A phenylalanine on a loop of the target sits between the heavy and light chains of this antibody Fv, with side chains from both gathered around its ring. The target is a YokE-like PH domain-containing protein from Lachnospiraceae, possibly just one domain of it.

Target sequence: MKVQKILLELKKNNLLDDRDIFTYATIQNAFGGAIEVIRGGVLISVCHEKLYIHRAKLDNSYGECYFEFYVSELQDVKGKAGLFGGRFSFVVNGQRYRFQLPSRANAFVDYFTKK

Starting Fv: VH: EVQLVQSGPELKKPGASVKVSCKASGYTFLMYSINWVRQAPGQGLEWMGWIATDEDKPTYADDFKGRFVFSLDTSVSTAYLQISSLKAEDTAVYYCERLGQPTNWGQGTLVTVSS VL: DIQVTQSPSSLSASVGDRVTITCITSTDIEDPLNWYQQKPGKVPKLLISGDGTLQPGVPSRFSGSGSGTDFTLTISSLQPEDVATYYCLQDDDGILTFGQGTKVEIK

The predicted pose of the binder on its target:
């Protein structure tokens, strides 16, 4: 699936706004008994005050919503971009969520970590 | 398992064109940029540039602006390198590399340009 | 323009020797360089990323150090399986440059 079509679907579904704050990522931590969720790719998107985390499929499309948070409830946000990928993490309700980011994730990291 | 499988060797005459393919599998293609690197016989590694798979946006090293074109078909998770107006000095192994941690490399594609 | 000077171009050392490979960059960089290994007849692989991280499966005898324009890859105790050509890779705002390579052999 072409990236332009994916972005249009996210916007149509109110999962992404015109700021275009999104990234693909890999979840680095375990959540319950959902092994495929734990080791699989995700698509992280921001629409208004909410952050959405969906399953990323091998055809680049997105599937079910795993998590939905208010951006304001993210605590201890950390991120670093890098040539070979980046890192992103935050805490919600005492649970740390960890992600491996693709290369060139500077804009996504900057949204959460710079003033 | 992450794999990058490149097209087979090419024997070309000066002035011809060639298109090398790099088919990715085992991961969400839009998560990672694709790096292109060449290695002439008996020589070192030479960075040609990369393509941002989630934006379909190439960046070229200065020496590779012109006859070298990176492209994608994201529907089949494939990156392409096209070289036009082939010269003898284009004889090399051409590698695709998925930028990530860990990185993954294609097996290389030998392009031989001779009369 | 962006240039990386890698030295030596080749070296021969005994098993157990400490081996040092140097790269000098044309611009200051904040993090250590990236380092690649290419064994004979094989595709290259990343050993050390610029944040100093050893890649999975890379032995602890490999380390990268340096700052500014002077950077080194050190093999603390050379082993037979370390016969390879080593390349540094500079990242200057998304423009990448490989060093010329250092061929390491066992004498």
């Amino acid at each position: 699936m072409k990236v332009q079509k994916i972005l249009l679907e996210l916007k149509k579904n109110n999962l992404l706004d015109d700021r275009d704050i999104f990234t693909y990522a890999t979840i680095q931590n375990a959540f319950g008994g959902a092994i495929e969720v734990i080791r699989g790719g995700v698509l992280i998107s921001v629409c208004h005050e909410k952050l959405y985390i969906h399953r990323a499929k091998l055809d680049n499309s997105y599937g079910e919503c795993y998590f939905e948070f208010y951006v304001s409830e993210l605590q201890d946000v950390k991120g670093k971009a890098g040539l070979f990928g980046g890192r992103f993490s935050f805490v919600v309700n005492g649970q740390r969520y960890r992600f491996q980011l693709p290369s060139r994730a500077n804009a996504f990291v900057d949204y959460f970590t710079k003033k | 398992e992450v794999q990058l499988v490149q097209s087979g060797p090419e024997l070309k005459k000066p002035g011809a064109s060639v298109k090398v393919s790099c088919k990715a599998s085992g991961y969400t293609f839009l998560m990672y940029s694709i790096n292109w690197v060449r290695q002439a016989p008996g020589q070192g590694l030479e960075w040609m540039g990369w393509i941002a798979t989630d934006e379909d946006k190439p960046t070229y090293a200065d020496d590779f602006k012109g006859r070298f074109v990176f492209s994608l078909d994201t529907s089949v998770s494939t990156a392409y390198l096209q070289i036009s107006s082939l010269k003898a000095e284009d004889t090399a192994v051409y590698y695709c590399e998925r930028l990530g941690q860990p990185t993954n490399w294609g097996q290389g594609t030998l392009v031989t340009v001779s009369s | 323009d962006i240039q990386v000077t890698q030295s030596p171009s080749s070296l021969s050392a005994s098993v157990g020797d400490r081996v040092t490979i140097t790269c000098i960059t044309s611009t200051d960089i904040e993090d250590p360089l990236n380092w690649y290994q290419q064994k004979p007849g094989k595709v290259p692989k990343l050993l050390i990323s610029g944040d100093g991280t050893l890649q999975p499966g890379v032995p602890s005898r490999f380390s990268g150090s340096g700052s500014g324009t002077d950077f080194t890859l050190t093999i603390s105790s050379l082993q037979p399986e370390d016969v390879a050509t080593y390349y540094c890779l500079q990242d200057d705002d998304g423009i990448l440059t490989f060093g010329q390579g250092t061929k390491v052999e066992i004498k």

Every structure here, and every effect on binding, is computed rather than measured. Numbering runs sequentially along each chain, with binder residues marked heavy or light and unmarked residues belonging to the target.

That phenylalanine is Phe84, next to Leu83. At a second patch, CDR-H1 lies against Tyr24 on a strand and Asn60 on a loop.

## Trial 1: heavy 28 and 33, light 91

Introduced into the starting design, heavy T28I/S33N with light D91E produces a predicted gain in binding. Heavy Ile28 gives up threonine's hydrogen bond to the Lys57 backbone but packs against Ala56, Lys57 and Leu58, as well as Tyr24 and Asn60. That broader nonpolar fit may help. Heavy Asn33 still hydrogen-bonds to Ser103, and light Glu91 still touches Leu83. This becomes the current lead.

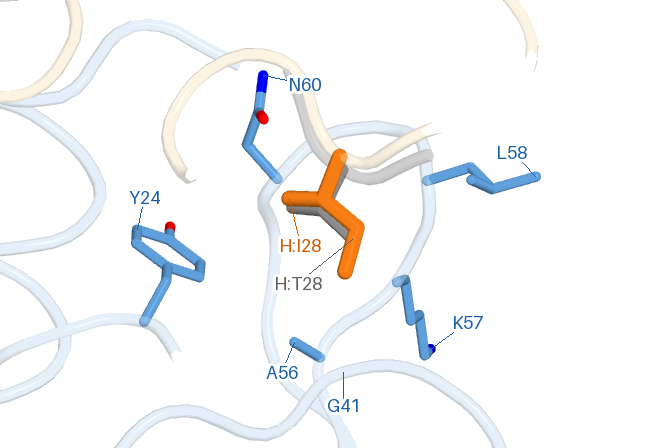
Heavy T28I, old side chain gray and new orange, with target residues including Tyr24, Leu58 and Asn60 in blue. Here and below, any dashes link polar atoms that lie close in one sampled model; the description keeps to bonds found in a majority of the models.

## Trial 2: heavy 29, light 96

Heavy F29W with light L96V on the target: a probable impairment. Heavy 29 loses its backbone hydrogen bond to Asn60, perhaps because the larger ring nudges the loop. The shorter light Val96 still reaches Leu83. New contacts, including a salt bridge from light Asp31 to Lys80, are not enough, and both swaps are dropped.

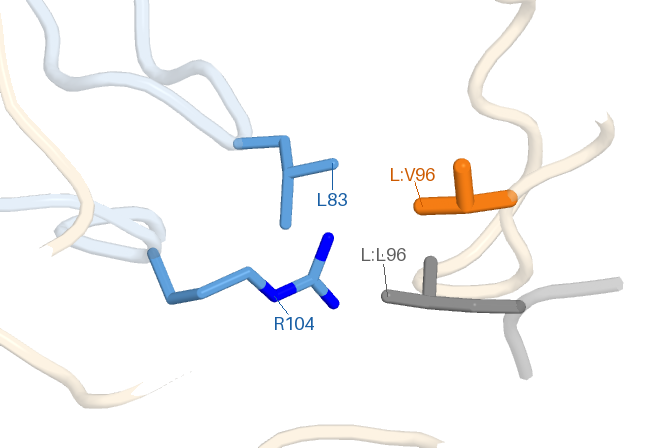
Light L96V beside Leu83 and Arg104.

## Trial 3: heavy 29 and 101

Let's talk about heavy F29T/Q101S. It is predicted to hurt binding badly. Heavy Ser101 keeps the backbone hydrogen bond to Phe84 but loses glutamine's packing there. Heavy Thr29 loses the bond to Asn60, the binder shifts, and heavy Ile28 leaves Tyr24, Ala56 and Lys57. The original ring may help hold CDR-H1 in shape. The current lead stands.

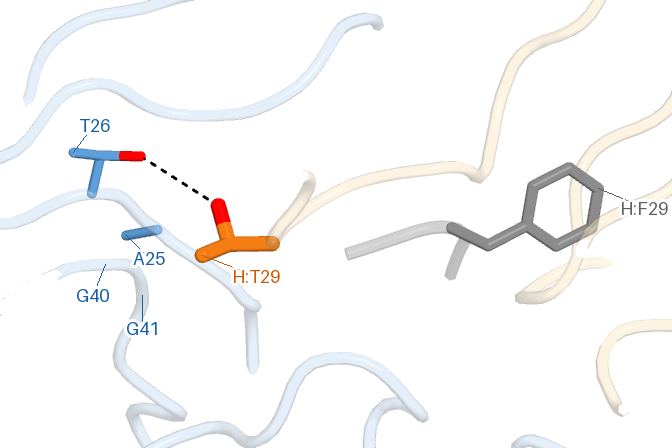
Heavy F29T near Ala25, Thr26 and Gly41, with the old binder laid onto the new pose.

## Trial 4: heavy 27 and 99

In terms of predicted binding, heavy Y27W/L99F is a step backward from the current lead. Heavy 27 only grazes Leu58 with either ring, while heavy Phe99 adds Leu83 to leucine's contact with Phe84. The contacts don't explain the loss, and neither swap stays.

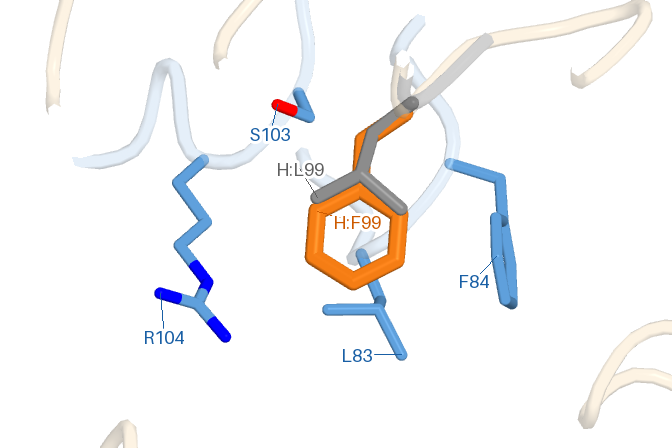
Heavy L99F near Leu83 and Phe84.

## Trial 5: heavy 100 and 103

In the presence of heavy G100S/T103E, modelled binding appears diminished. Heavy Ser100 merely brushes Phe84, as glycine does. Heavy Glu103 loses threonine's packing on that ring, plausibly because a carboxylate prefers water to an aromatic neighbor. The pair is set aside.

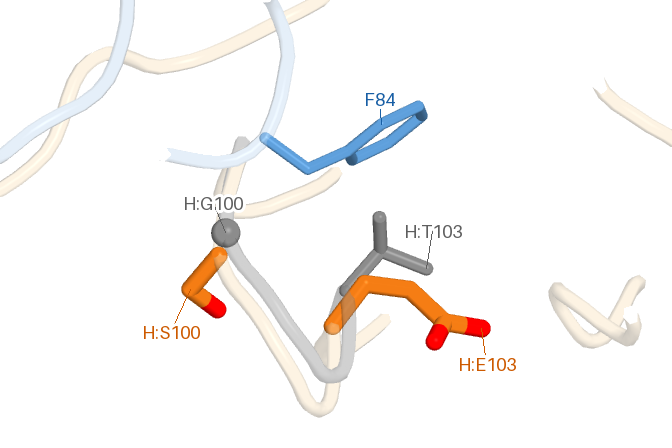
Heavy G100S/T103E beside Phe84.

## Trial 6: heavy 30, light 34 and 96

As for heavy L30K with light N34D/L96Y, the binder is predicted to end up binding far worse. No reliable pose emerges. In the current lead, heavy Leu30 rests on Val3, Tyr24 and Asn60, light Asn34 on Phe84, and light Leu96 on Leu83. Two charges and a bulky ring may suit these largely nonpolar spots poorly, though the blame can't be divided. None is kept.

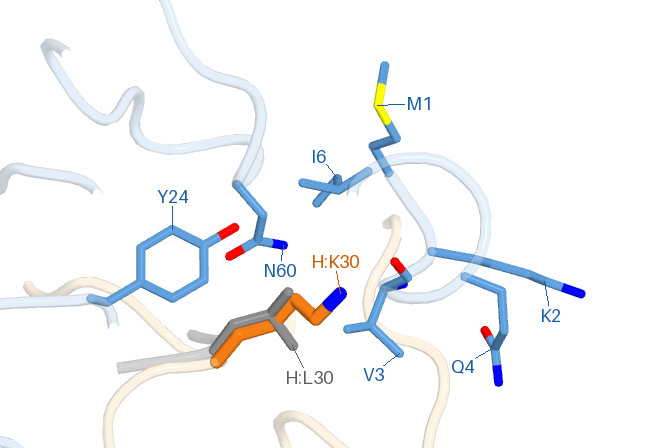
Heavy L30K near Val3, Tyr24 and Asn60, with the variant laid onto the earlier pose.

## Trial 7: heavy 100 and 103

Introduced into the current lead, heavy G100V/T103V produces a large predicted loss in binding. The complex has no dependable pose, so new contacts can't be read. Both positions border Phe84. Valine branches close to the backbone and may strain CDR-H3 at heavy 100, while at heavy 103 it removes a hydroxyl. Both swaps are discarded.

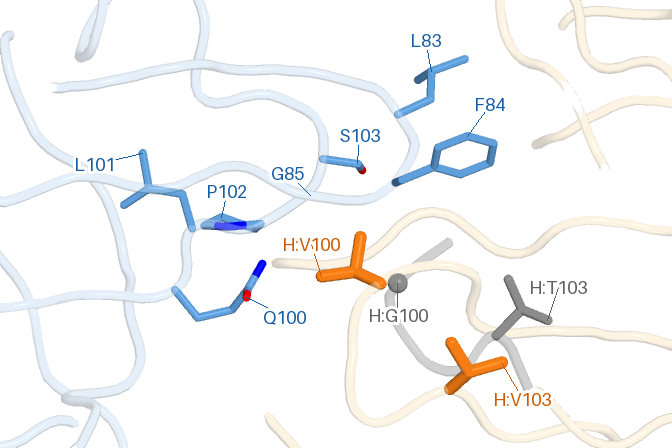
Heavy G100V/T103V near Leu83, Phe84 and Pro102.

## Trial 8: heavy 28 and 33

Heavy I28T/N33S on the target: a probable impairment. Heavy Thr28 recovers its hydrogen bond to the Lys57 backbone but gives up the wider packing, while heavy 33 bonds to Ser103 either way. This reversal leaves light Glu91 in place, so the heavy pair from trial 1 seems to contribute, most plausibly through isoleucine. The current lead keeps that pair.

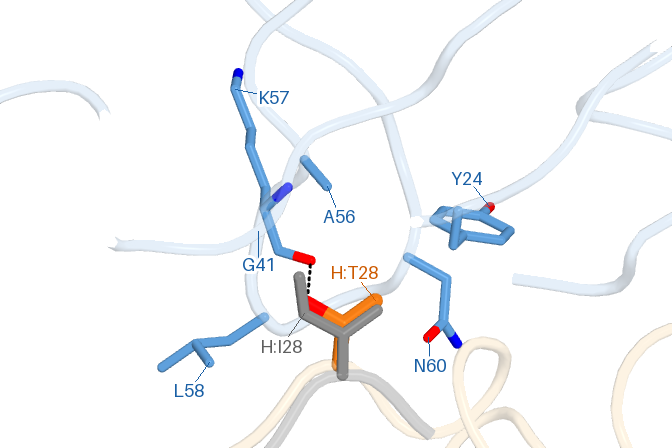
Heavy I28T among Tyr24, Ala56, Lys57, Leu58 and Asn60.

## Trial 9: heavy 27, 29 and 99

Let's talk about heavy Y27M/F29S/L99Q. It sharply hurts predicted binding, leaving no trustworthy pose. CDR-H1 loses two aromatic rings, one at the position that bonds to Asn60, and a polar amide replaces the leucine against Phe84. Either patch could suffer, and the swaps go no further.

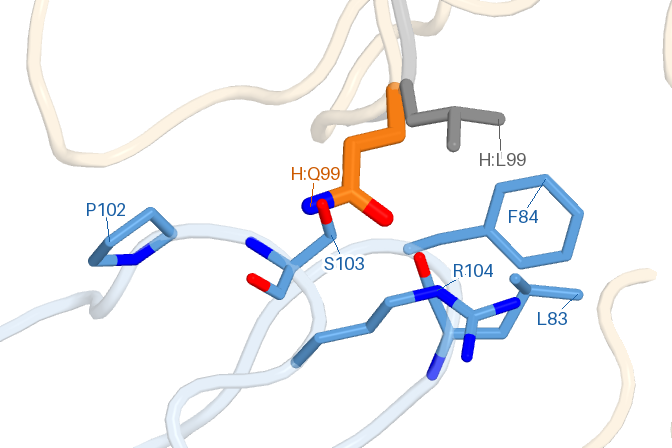
Heavy L99Q near Leu83 and Phe84, with the variant laid onto the earlier pose.

## Trial 10: heavy 54 and 100

In terms of predicted binding, heavy D54T/G100F is an improvement over the current lead. Heavy Thr54 packs against Phe22 and Arg104, where aspartate only skims Val3 and Phe22; an uncharged side chain may settle there more easily. Heavy Phe100 turns a glancing contact with Phe84 into packing.

Nearby, heavy Met31 picks up Thr26, Pro102 and a backbone hydrogen bond to Ser103. Heavy Asn33, Trp50 and Thr103 let go of Ser103, Arg104 and Phe84, respectively. Both swaps carry forward.

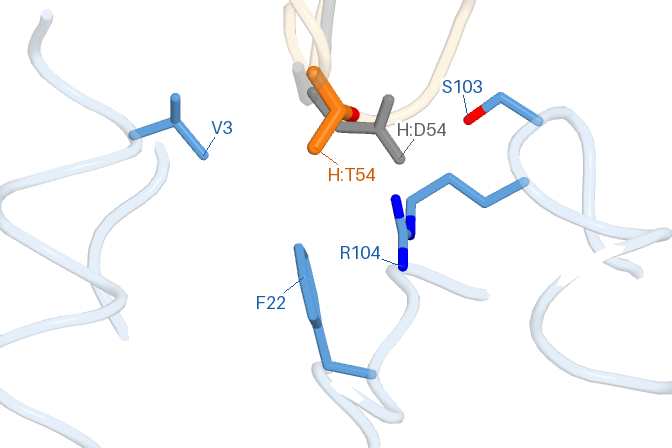
Heavy D54T near Val3, Phe22 and Arg104.

## Trial 11: heavy 52 and 100

In the presence of heavy A52S/F100G, modelled binding appears unaffected. Heavy 52 has no lasting target contact as either residue. Glycine at heavy 100 gives up the packing on Phe84 and heavy Met31 loses its recent gains, but heavy Asn33 and Trp50 recover their partners. The two arrangements seem comparable, hinting that heavy D54T matters in trial 10, though A52S clouds the comparison. The current lead retains heavy Phe100.

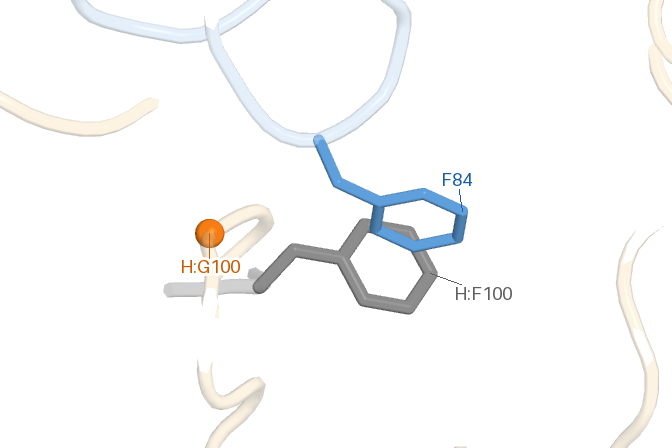
Heavy F100G beside Phe84.

## Trial 12: heavy 29 and 30, light 34

As for heavy F29I/L30I with light N34S, the binder is expected to bind much worse. It finds no convincing pose. Heavy Phe29 and Leu30 both make backbone hydrogen bonds to Asn60, which two isoleucines could disturb despite being nonpolar. Serine at light 34 may also fall short of Phe84. The current lead is unchanged.

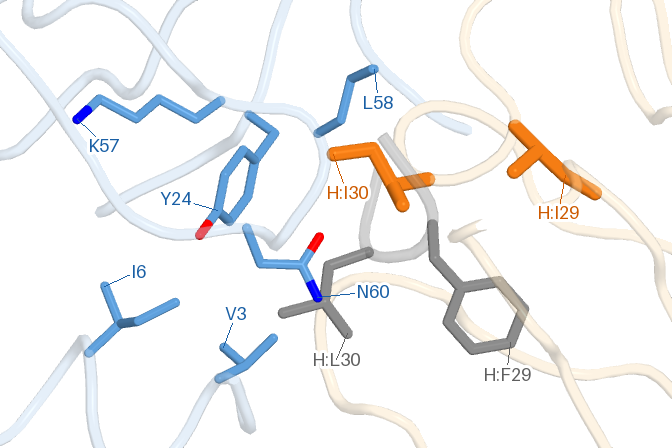
Heavy F29I/L30I near Val3, Tyr24 and Asn60.

## Trial 13: light 32 and 49

Introduced into the current lead, light P32L/S49L produces a predicted gain in binding. Neither original residue touches the target consistently. Light Leu32 only grazes Ala81, but light Leu49, in the framework, packs against Phe84. Heavy Phe100 also reaches Gly86 and Leu101, and heavy Gln101 regains its backbone bond to Phe84. A fuller nonpolar enclosure of the ring is a plausible explanation. Both swaps are kept.

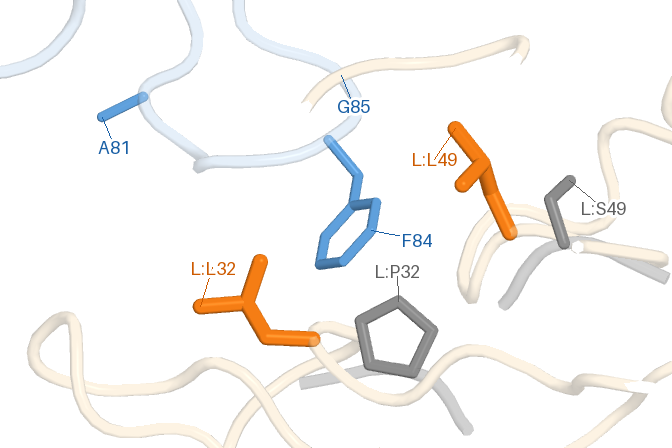
Light P32L/S49L near Ala81, Phe84 and Gly85.

## Trial 14: light 34 and 89

Light N34S/L89Y on the target: a probable impairment, and a large one. Both original residues pack against Phe84, whereas light Ser34 hardly reaches it and light Tyr89 makes no stable contact. Heavy Leu99 also loses Leu83 and Phe84, and heavy Phe100 loses Gly85. Shrinking one wall and enlarging another may deform the pocket. Neither swap stays.

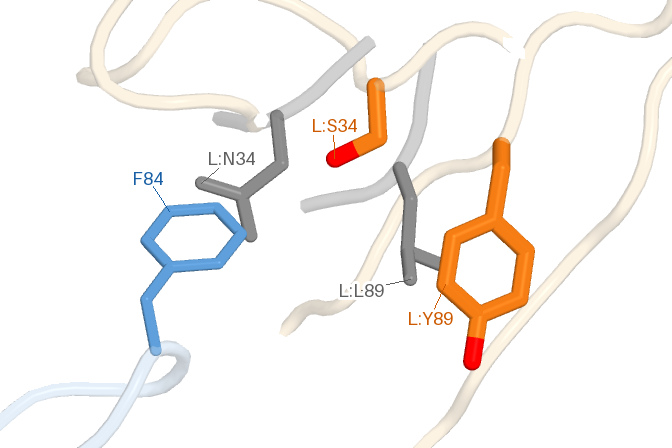
Light N34S/L89Y beside Phe84.

## Trial 15: heavy 28 and 30, light 96

Let's talk about heavy I28F/L30V with light L96F. It is predicted to hurt binding severely, with no credible pose. The swaps alter heavy Ile28 and Leu30 against Tyr24 and Asn60, and light Leu96 against Leu83 and Phe84. All remain nonpolar, so size and shape are the likely trouble. The current lead holds.

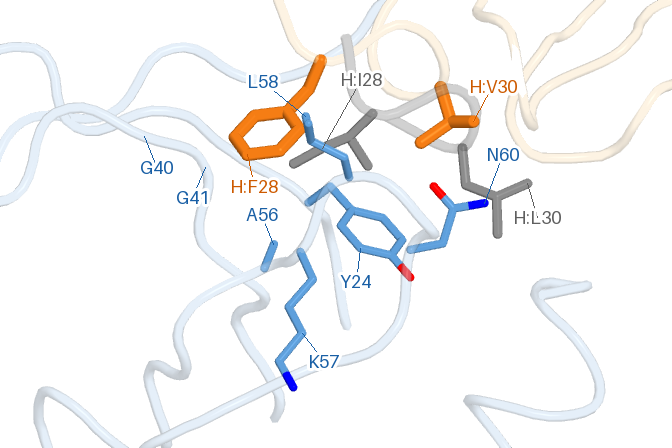
Heavy I28F/L30V near Tyr24, Leu58 and Asn60.

## What the target wants

The best design comes from trial 13 and carries heavy T28I/S33N/D54T/G100F with light P32L/S49L/D91E. Its predicted binding is far better than the starting design's, and its interface is modelled with confidence.

Final Fv: VH: EVQLVQSGPELKKPGASVKVSCKASGYIFLMYNINWVRQAPGQGLEWMGWIATTEDKPTYADDFKGRFVFSLDTSVSTAYLQISSLKAEDTAVYYCERLFQPTNWGQGTLVTVSS VL: DIQVTQSPSSLSASVGDRVTITCITSTDIEDLLNWYQQKPGKVPKLLILGDGTLQPGVPSRFSGSGSGTDFTLTISSLQPEDVATYYCLQEDDGILTFGQGTKVEIK

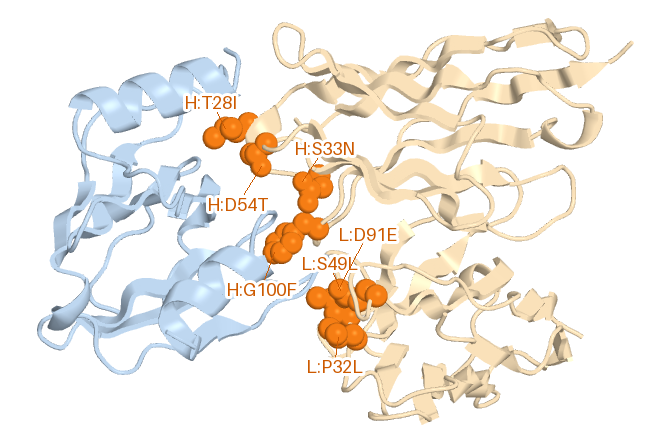
The final complex, target pale blue and binder pale orange, with side chains changed from the start as orange spheres.

The predictions favor a close, mostly nonpolar enclosure for Leu83 and Phe84: leucines at heavy 99 and light 49, 89 and 96, alongside light Asn34 and Tyr36 and the backbone bond from heavy Gln101. Phenylalanine at heavy 100 extends the packing, though glycine appears workable too.

At Tyr24 and Asn60, they favor heavy Ile28, Phe29 and Leu30, with the backbone bonds to Asn60 intact and heavy Met31 lying along the strand. Uncharged heavy Thr54 suits the spot beside Arg104. Salt bridges sit around the edge, from heavy Glu55 to Arg104, light Asp31 to Lys80 and light Asp51 to Arg87, although no trial tests them directly.

Since swaps always come in groups, the cautions are inferences. The predictions disfavor replacing heavy Phe29 or Leu30, changing light Asn34, putting charge at heavy 103, and forcing aromatic rings into places where leucine or isoleucine already fits.